The target is a DUF6630 domain-containing protein from Chryseobacterium vrystaatense, and the sequence shown may be one domain of it.

Target sequence: MEKYFRIVNLLIPNQLELDQMKLRLSKINEQPEIYIKDNSRMITKSDDYLWLAMVDLLIDNGYAFEIDWKENCKTAEDCINNLFKKYKIFLELHIDVDEETDPEEFFRIANRELEKLGNYRIYLIDINSDSYVFTVGKLDSVQELQFLDKRISIF

Starting nanobody, numbered sequentially from its first residue: QVQLVESGGGSVQAGGSLRLSCVASGDIRGYNLLGWFRQAPGKEREGVAALSLSTGTTYYADSVKGRFTVSLDNAKNTVYLQMNSLKPEDTALYYCAAIGDRPPPGGRPRAHYYWGQGTQVTVSA

Backbone model:
């Protein structure tokens, strides 16, 4: 449970939302059937339900997005720009790509632009699915997350 | 490719100190972090300390903060773990690790961990 608290401390800057996240994760850790029974991901106790619960809560609170691996890049770009707004990052991306560009390639292109501008990165929270769960953060924060959990990778 | 070779493990009394070394050979410039993980019997491998190769920032497990120090000698491509005030709970197999984002050819992006063979640290009461 300590690892999850350290992870969400890096992901959620708003103290009220952070406290609510920790409380919700603690409750799920104590009583996993509450989450498993009502969860749309069709999960069991043998799954890493705390990781999936954290992802769902991040998405519900606007700190991450989940898109299909074949989603169009305009949707991916809109999600990134909404993450910038949520994190109070004064950046906006407008990147012209071919309509056949997939989201993974788009995220790599976007990260090359962000690298020129400073220390923000788009990164993957891997849930072992066909979808991408992604968000944005400062390089040092993302690298601390990579130290904490192997399911964090930078596009 | 990178190769990681650990040394400096051994047995020590509680309160003692050890210094672990890890020599990295090959091209480490494409990796994000270089550092140390440990695995006690019956437990999962956990991060102990790591250093960002791009920023120099260091990261520590809460259980070792203030007792352990990670450092890098760039000239020797060697990462060190200075372990002070050792406790029986620090007993584990200690692995040097490099963490990067290089996917295998034809594979999807994933974080990549490269491991040494490990060096045993045993702390007796």
């Amino acid at each position: 449970m300590e690892k999850y608290f350290r992870i969400v401390n890096l992901l959620i800057p708003n103290q009220l939302e952070l406290d609510q996240m920790k409380l919700r994760l603690s409750k799920i850790n104590e009583q996993p059937e509450i989450y498993i029974k009502d969860n749309s991901r069709m999960i069991t106790k043998s799954d890493d339900y705390l990781w999936l619960a954290m992802v769902d809560l991040l998405i519900d609170n606007g700190y991450a997005f989940e898109i299909d691996w074949k989603e169009n890049c305009k949707t991916a770009e809109d999600c990134i720009n909404n993450l910038f707004k949520k994190y109070k990052i004064f950046l906006e991306l407008h990147i012209d790509v071919d309509e056949e560009t997939d989201p993974e390639e788009f995220f790599r292109i976007a990260n090359r632009e962000l690298e020129k501008l400073g220390n923000y990165r788009i990164y993957l929270i891997d849930i072992n699915s066909d979808s991408y769960v992604f968000t944005v953060g400062k390089l040092d924060s993302v690298q601390e997350l990579q130290f904490l959990d192997k399911r964090i990778s930078i596009f | 490719q990178v190769q990681l070779v650990e040394s400096g493990g051994g047995s020590v009394q509680a309160g003692g100190s050890l210094r672990l070394s890890c020599v990295a050979s090959g091209d480490i410039r494409g990796y994000n972090l270089l550092g140390w993980f440990r695995q006690a019997p019956g437990k999962e491998r956990e991060g102990v300390a790591a250093l960002s190769l791009s920023t120099g920032t260091t990261y520590y497990a809460d259980s070792v903060k203030g007792r352990f120090t990670v450092s890098l000698d760039n000239a020797k491509n060697t990462v060190y773990l200075q372990m002070n005030s050792l406790k029986p709970e620090d007993t584990a197999l200690y692995y040097c690790a490099a963490i990067g984002d290089r996917p295998p050819p034809g594979g999807r992006p994933r974080a990549h961990y490269y491991w040494g063979q490990g060096t045993q640290v045993t702390v007796s009461a």

Every structure and every outcome below is a computer model's prediction, and none has been tested in the laboratory.

The first candidate carries two mutations: serine in place of Arg29 in CDR1 and leucine in place of Ala111 in CDR3. It is predicted to bind better than the starting design and becomes the reference. Ala111 only grazes the target's Lys150, Ile152 and Ser153. Leu111 packs against the target's Gln146 and Lys150, and its backbone hydrogen-bonds to Ser153. Residue 29 has no steady target contact in either version. The larger nonpolar side chain at 111 probably helps, though the two mutations are not separated.

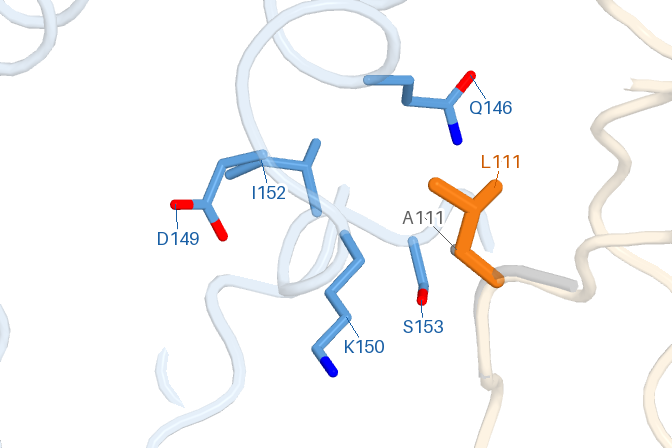
Leucine in place of Ala111, with the old side chain in gray, the new one in orange and the target's Gln146, Asp149, Lys150, Ile152 and Ser153 in blue. Only one of the repeated predictions is pictured each time, with dashes for its possible hydrogen bonds; the discussion ignores those that don't recur across predictions.

The next candidate has threonine in place of Ser52, lysine in place of Tyr59, serine in place of Arg108 and serine in place of Leu111. It is computed to be unfavorable, so the reference stays. In CDR2, Ser52 loses its hydrogen bond to the target's Gln143 when it becomes threonine. Tyr59 packs on Gln143, Glu144 and Phe147 and hydrogen-bonds to Asp140; Lys59 gains a salt bridge with Glu144 but gives up the bonds to Asp140. In CDR3, Ser108 loses Arg108's salt bridge with Asp126, while Ser111 finds new hydrogen bonds to Gln146 and Ile154. The whole binder also shifts. A likely factor is the loss of positive charge near Asp126, but four mutations share the result.

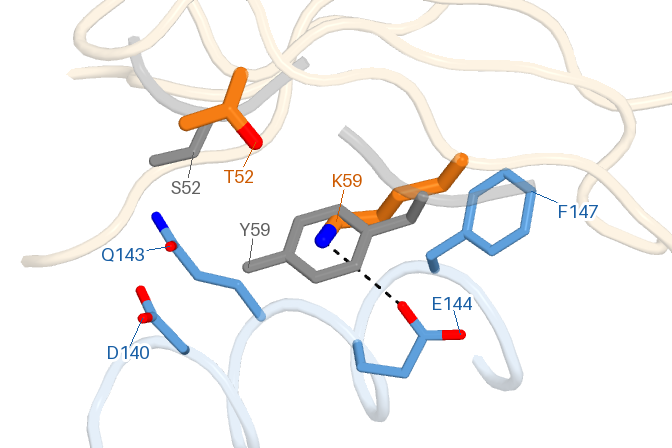
Lysine in place of Tyr59 and threonine in place of Ser52, beside the target's Asp140, Gln143, Glu144 and Phe147.

Two CDR3 mutations follow: phenylalanine in place of Asp101 and tryptophan in place of Gly106. The candidate is predicted to bind far worse, and the reference is unchanged. In the reference, the side chain of Asp101 hydrogen-bonds to the target's Gln146 and to the backbone of Ile154, while Gly106 only brushes Glu104. The model does not settle on a placement for the new version, so its contacts cannot be read. Phenylalanine's side chain cannot form Asp101's hydrogen bonds, which may account for part of the loss.

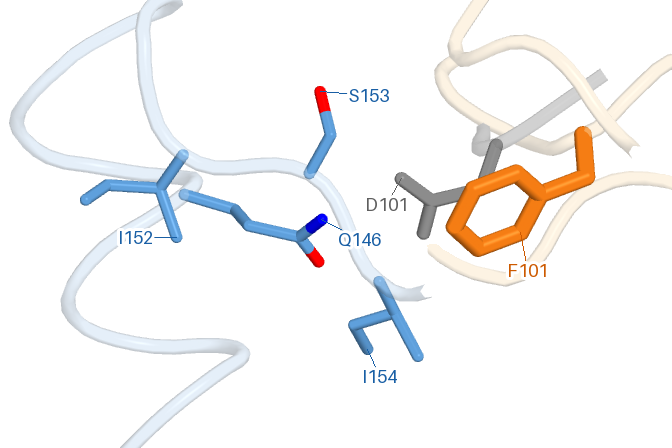
Phenylalanine in place of Asp101, laid onto the earlier design's pose, near the target's Gln146, Ile152, Ser153 and Ile154.

Now valine replaces Leu33 in CDR1, and in CDR3 tyrosine replaces Gly106, aspartate replaces Pro109 and phenylalanine replaces Tyr113. This candidate is computed to be far less favorable and is set aside. Leu33 packs on the target's Gln146 and Phe147, Pro109 on Leu124, Ser153 and Phe155, and Tyr113 on Lys150. With all four changed, the predicted position of the binder is uncertain. Aspartate brings a charge to the largely nonpolar surface that Pro109 covers, a plausible penalty that cannot be isolated here.

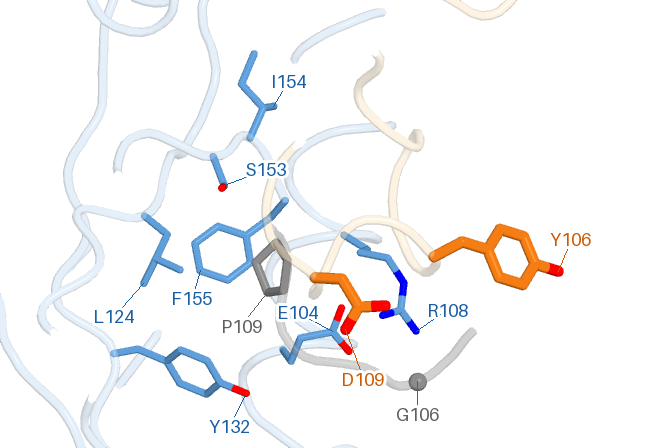
Aspartate in place of Pro109 and tyrosine in place of Gly106, laid onto the earlier design's pose, with the target's Glu104, Arg108, Leu124, Tyr132, Ser153, Ile154 and Phe155.

The following candidate puts arginine in place of Tyr59 and tryptophan in place of Tyr113. It is predicted to bind far worse, and the reference stands. Tyr59 is a busy CDR2 residue, packing on the target's Gln143, Glu144 and Phe147 while hydrogen-bonding to Asp140; Tyr113, in CDR3, packs on Lys150. No reliable arrangement emerges for the pair of replacements. Arginine could in principle attract the nearby acids, but it lacks tyrosine's aromatic ring, and that may matter more here.

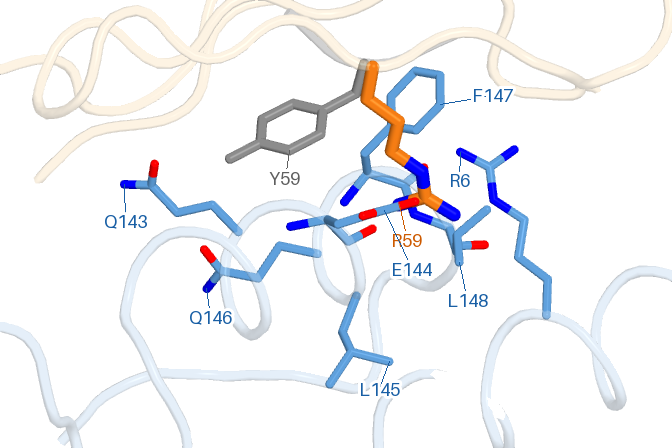
Arginine in place of Tyr59, laid onto the earlier design's pose, around the target's Arg6, Gln143, Glu144, Leu145, Gln146, Phe147 and Leu148.

Next come lysine in place of Thr55 in CDR2, and tryptophan in place of both Asp101 and Arg108 in CDR3. The combination is computed to be far less favorable and is not kept. Thr55 hydrogen-bonds to the target's Asp140, and Asp101 to Gln146 and the backbone of Ile154. Arg108 forms a salt bridge with Asp126, hydrogen-bonds to the backbone of Ser129 and Ser131, and packs on Tyr132. The new contacts are too uncertain to describe. Tryptophan at 108 has no positive charge to offer Asp126, one probable cost among three changes.

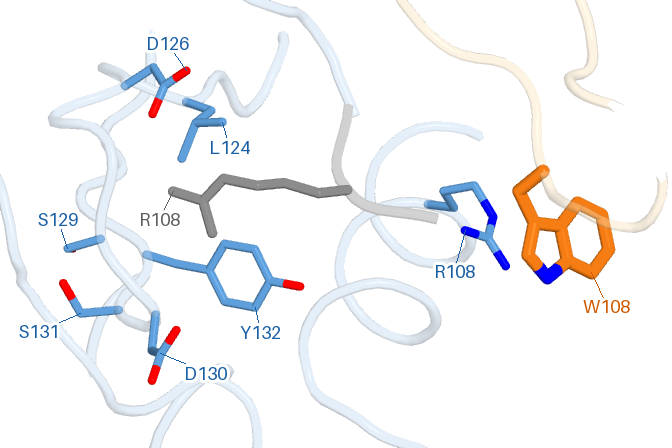
Tryptophan in place of Arg108, laid onto the earlier design's pose, with the target's Arg108, Leu124, Asp126, Ser129, Asp130, Ser131 and Tyr132.

Leucine in place of Gly107 and glutamine in place of Leu111 make up another CDR3 candidate. It is predicted to bind worse, so neither mutation is carried forward. Residue 107 merely skims the target's Glu104 before and after. Gln111 still packs on Gln146 and Lys150, adds Ile152, and hydrogen-bonds to the backbone of Gln146 and Ile152, but the backbone bond to Ser153 goes. Nearby, Arg108 stops packing on Tyr132 and Pro109 on Ser153. These mixed gains and losses do not clearly explain the result.

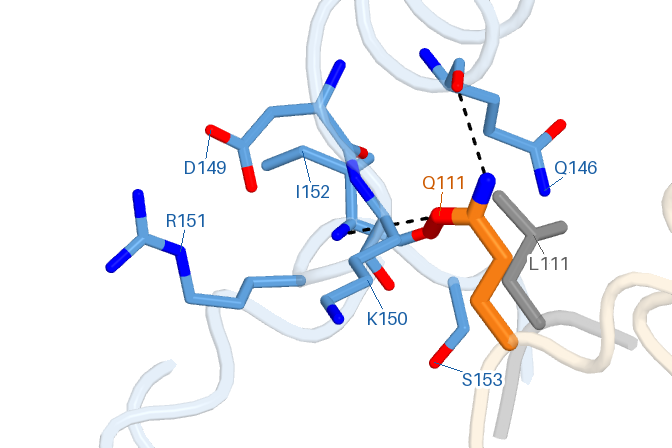
Glutamine in place of Leu111, beside the target's Gln146, Asp149, Lys150, Arg151, Ile152 and Ser153.

The next set is arginine in place of Leu33, proline in place of Thr55 and arginine in place of Tyr113. Together they are computed to be far less favorable, and the reference remains. The originals cover three separate spots on the target: Leu33 packs on Gln146 and Phe147, Thr55 hydrogen-bonds to Asp140, and Tyr113 packs on Lys150. The model offers no dependable placement afterward. A charged arginine probably suits the contact with Phe147 less well than leucine does, but the trial cannot say which mutation does the damage.

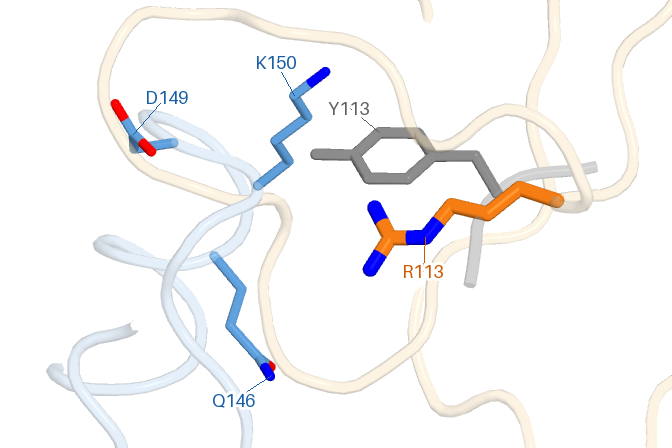
Arginine in place of Tyr113, laid onto the earlier design's pose, near the target's Gln146, Asp149 and Lys150.

Tyrosine in place of Ser52, aspartate in place of Thr57 and phenylalanine in place of Arg108 come next. The candidate is predicted to bind far worse and is dropped. Ser52 hydrogen-bonds to the target's Gln143, and Thr57 both hydrogen-bonds to and packs on Asp140. Arg108 holds Asp126 and the loop through Ser129 and Ser131. How the altered binder would sit is left unresolved. Aspartate at 57 would bring a second negative charge close to Asp140, a likely source of repulsion.

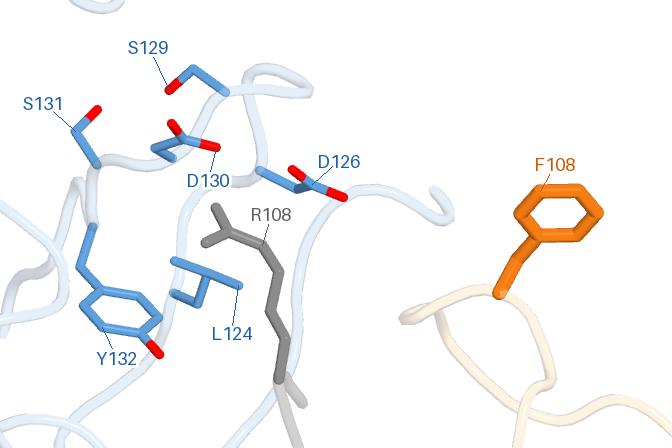
Phenylalanine in place of Arg108, laid onto the earlier design's pose, with the target's Leu124, Asp126, Ser129, Asp130, Ser131 and Tyr132.

Another candidate has asparagine in place of Leu33, methionine in place of Tyr59 and tryptophan in place of Asp101. It is computed to be far less favorable, leaving the reference as it was. All three original residues are engaged: Leu33 with the target's Gln146 and Phe147, Tyr59 with Asp140, Gln143, Glu144 and Phe147, and Asp101 with Gln146 and Ile154. The replacements yield no trustworthy set of contacts. Methionine lacks the hydroxyl and the ring of Tyr59, which may contribute, though the three effects are entangled.

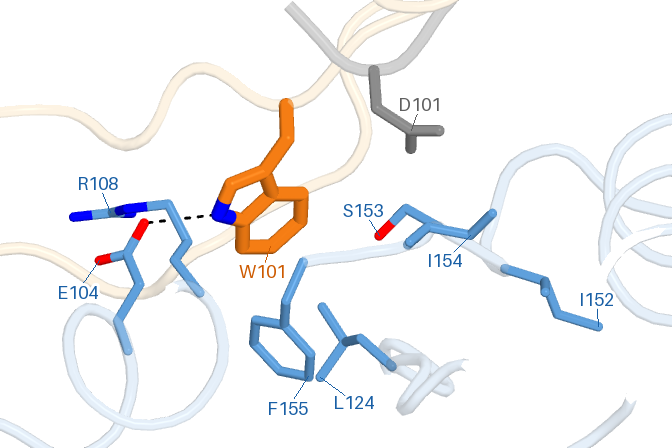
Tryptophan in place of Asp101, near the target's Glu104, Arg108, Leu124, Ile152, Ser153, Ile154 and Phe155.

Serine now replaces Thr57, and lysine replaces both Arg108 and Arg110. This candidate is predicted to bind better and becomes the new reference. Ser57 keeps the hydrogen bond to the target's Asp140 but not the packing. Lys108 retains the salt bridge with Asp126, the hydrogen bonds to the backbone of Ser129 and Ser131, and the packing on Tyr132, and adds Leu124. Arg110 only touches Ser153 lightly, whereas Lys110 forms its own salt bridge with Asp126. The extra attraction between opposite charges may help, although the mutations are tested only together.

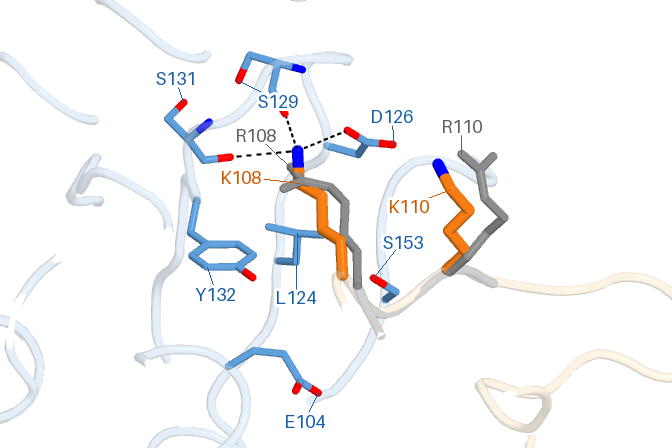
Lysine in place of Arg108 and Arg110, with the target's Glu104, Leu124, Asp126, Ser129, Ser131, Tyr132 and Ser153.

From this reference, isoleucine replaces Leu53, glutamate replaces Arg102, glycine replaces Pro104 and arginine replaces Tyr113. The candidate is computed to be favorable and takes over as the reference. Residues 53, 102 and 104 have no steady target contact before or after. Tyr113 hydrogen-bonds to the backbone of the target's Gln146 and packs on Lys150; Arg113 keeps both and adds the backbone of Phe147. Lys108 loses its salt bridge with Asp126. The added hydrogen bonding at 113 is a reasonable partial explanation, but the three silent positions could also contribute.

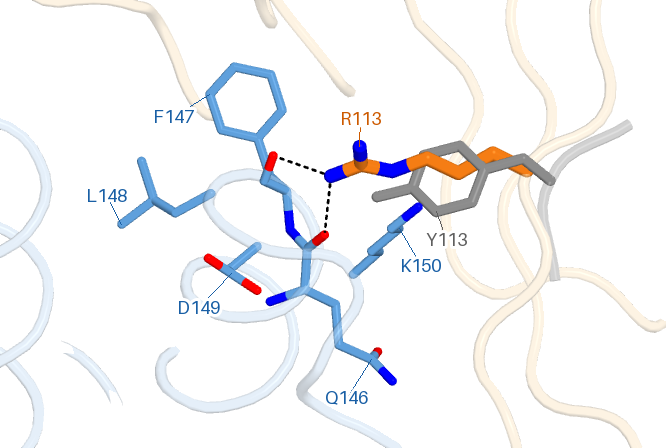
Arginine in place of Tyr113, beside the target's Gln146, Phe147, Leu148, Asp149 and Lys150.

Phenylalanine in place of Asn32 in CDR1 and alanine in place of Ser54 in CDR2 form the next candidate. It is predicted to bind far worse, so the reference holds. Asn32 hydrogen-bonds to the target's Gln146; Phe32 instead packs on Gln143 and Gln146. Ser54's slight touch on Leu139 and Gln143 disappears. The binder's Phe37 gains packing on Phe147, while Leu33 loses its packing on Gln146. Trading a polar side chain for a nonpolar one beside glutamine may be costly, yet the contacts alone do not account for so large a drop.

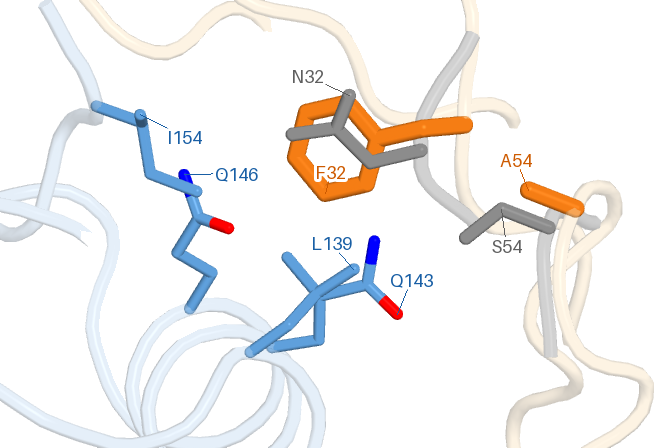
Phenylalanine in place of Asn32 and alanine in place of Ser54, with the target's Leu139, Gln143, Gln146 and Ile154.

Four mutations come next: tyrosine in place of Ser57, asparagine in place of Tyr59, glutamine in place of Lys108 and leucine in place of Arg113. They are computed to be far less favorable together, and none is retained. Ser57 and Tyr59 both hydrogen-bond to the target's Asp140, Lys108 spans Leu124, Tyr132 and the Ser129 to Ser131 loop, and Arg113 bonds to the backbone of Gln146 and Phe147. The modelled position is now unclear. Leucine cannot make Arg113's side-chain hydrogen bonds, one likely loss among several.

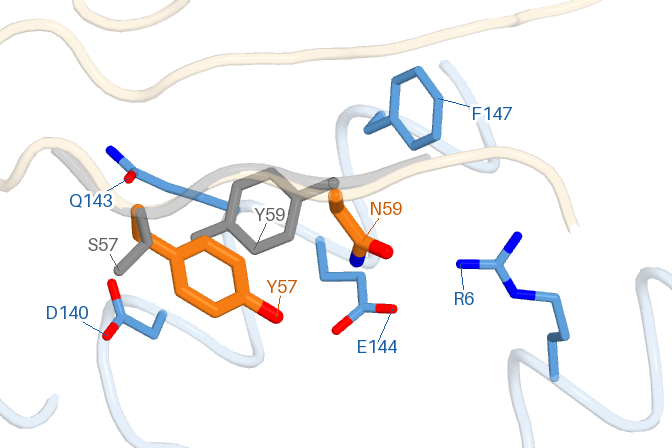
Asparagine in place of Tyr59 and tyrosine in place of Ser57, laid onto the earlier design's pose, around the target's Arg6, Asp140, Gln143, Glu144 and Phe147.

In CDR3, tyrosine replaces Gly107, phenylalanine replaces Lys108 and leucine replaces Arg113. The candidate is predicted to bind far worse, and the reference carries on. Gly107 lies lightly against the target's Glu104 and Arg108. Lys108 packs on Leu124 and Tyr132 and hydrogen-bonds to the backbone of Ser129 and Ser131, and Arg113 does the same for the backbone of Gln146 and Phe147. No firm picture of the changed loop results. Phenylalanine's nonpolar side chain cannot replace Lys108's hydrogen bonds, which is probably part of the problem.

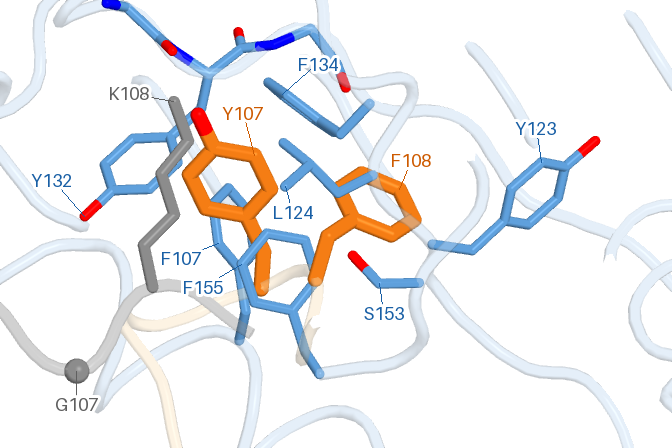
Phenylalanine in place of Lys108 and tyrosine in place of Gly107, laid onto the earlier design's pose, with the target's Phe107, Tyr123, Leu124, Ser131, Tyr132, Val133, Phe134, Ser153 and Phe155.

Asparagine in place of Ser54, glutamate in place of Gly106 and proline in place of Arg113 are tried next. The result is computed to be far less favorable, and the reference is kept. Asn54 gains a hydrogen bond to the target's Gln143, and Glu106 comes loosely near Ser129, Asp130 and Tyr132. Pro113, however, has no steady contact, losing the bonds to the backbone of Gln146 and Phe147 and the packing on Lys150. Proline's short, nonpolar side chain cannot reproduce them, a likely but unisolated reason for the decline.

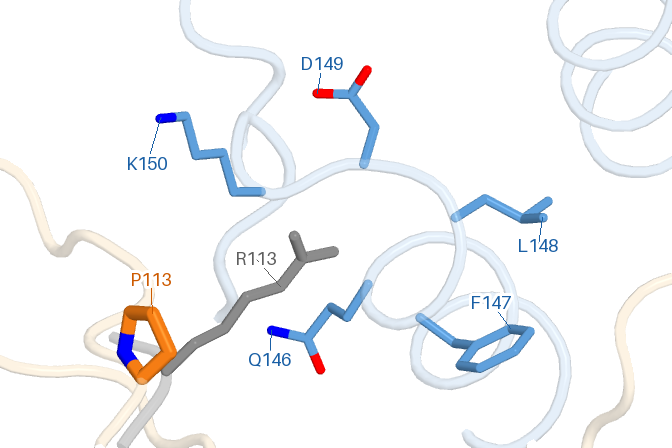
Proline in place of Arg113, near the target's Gln146, Phe147, Leu148, Asp149 and Lys150.

The last candidate has aspartate in place of Ser52, arginine in place of Ser57 and arginine in place of Pro109. It is predicted to bind far worse and is not adopted. Ser52 hydrogen-bonds to the target's Gln143 and Ser57 to Asp140. Pro109 packs on Leu124, Ser153, Ile154 and Phe155, and its backbone hydrogen-bonds to Ser153. The substituted version has no well-defined placement. A long, charged side chain probably fits poorly where compact Pro109 meets this mostly nonpolar patch.

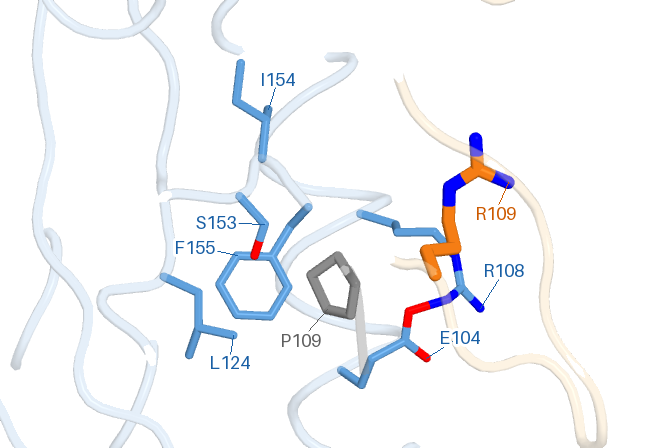
Arginine in place of Pro109, laid onto the earlier design's pose, with the target's Glu104, Arg108, Leu124, Ser153, Ile154 and Phe155.

The overall best is therefore the reference set by the candidate with Ile53, Glu102, Gly104 and Arg113, which also carries Ser29, Ser57, Lys108, Lys110 and Leu111. It is predicted to bind far better than the starting design.

Final design: QVQLVESGGGSVQAGGSLRLSCVASGDISGYNLLGWFRQAPGKEREGVAALSISTGSTYYADSVKGRFTVSLDNAKNTVYLQMNSLKPEDTALYYCAAIGDEPGPGGKPKLHRYWGQGTQVTVSA

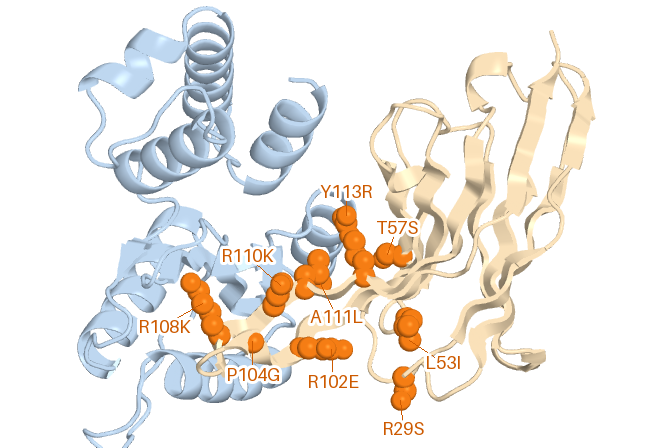
The whole final complex, with the target in pale blue, the binder in pale orange and the side chains that differ from the start as orange spheres.

What does this target want from a binder? The predictions favor a polar CDR2 that reads the target's Asp140 and Gln143. Small hydroxyl side chains suit positions 52, 55 and 57: Ser52 bonds to Gln143, while Thr55 and Ser57 bond to Asp140. Serine and threonine both appear at 57 in successful designs, whereas aspartate, tyrosine and arginine there occur only in failed combinations. Tyr59 deserves protection, since it joins aromatic packing on Phe147 to hydrogen bonds with Asp140, and lysine, arginine, methionine and asparagine all appear in losing candidates.

In CDR1, the predictions favor Asn32 for its bond to Gln146 and a nonpolar Leu33 against Gln146 and Phe147. In CDR3, Asp101 supplies hydrogen bonds to Gln146 and Ile154 that neither phenylalanine nor tryptophan is seen to replace. Position 108 favors a long, positively charged side chain, arginine or lysine, near Asp126 and the Ser129 to Ser131 loop. The salt bridge itself may not be essential, because the final design improves without the one from Lys108. Pro109 suits the patch formed by Leu124, Ile154 and Phe155, and Leu111 packs usefully on Gln146 and Lys150. At 113, arginine works in the final design, reaching the backbone of Gln146 and Phe147, yet it also appears in an earlier failure alongside changes at 33 and 55, so context matters.

The predictions advise against adding bulk or charge at Gly106 and Gly107, against charge at 109, and against replacing several anchoring residues at once. These cautions stay provisional: every candidate combines at least two mutations, so no single change is proven responsible. The gains that accompany changes at 29, 53, 102 and 104, where no steady contact is seen, remain unexplained.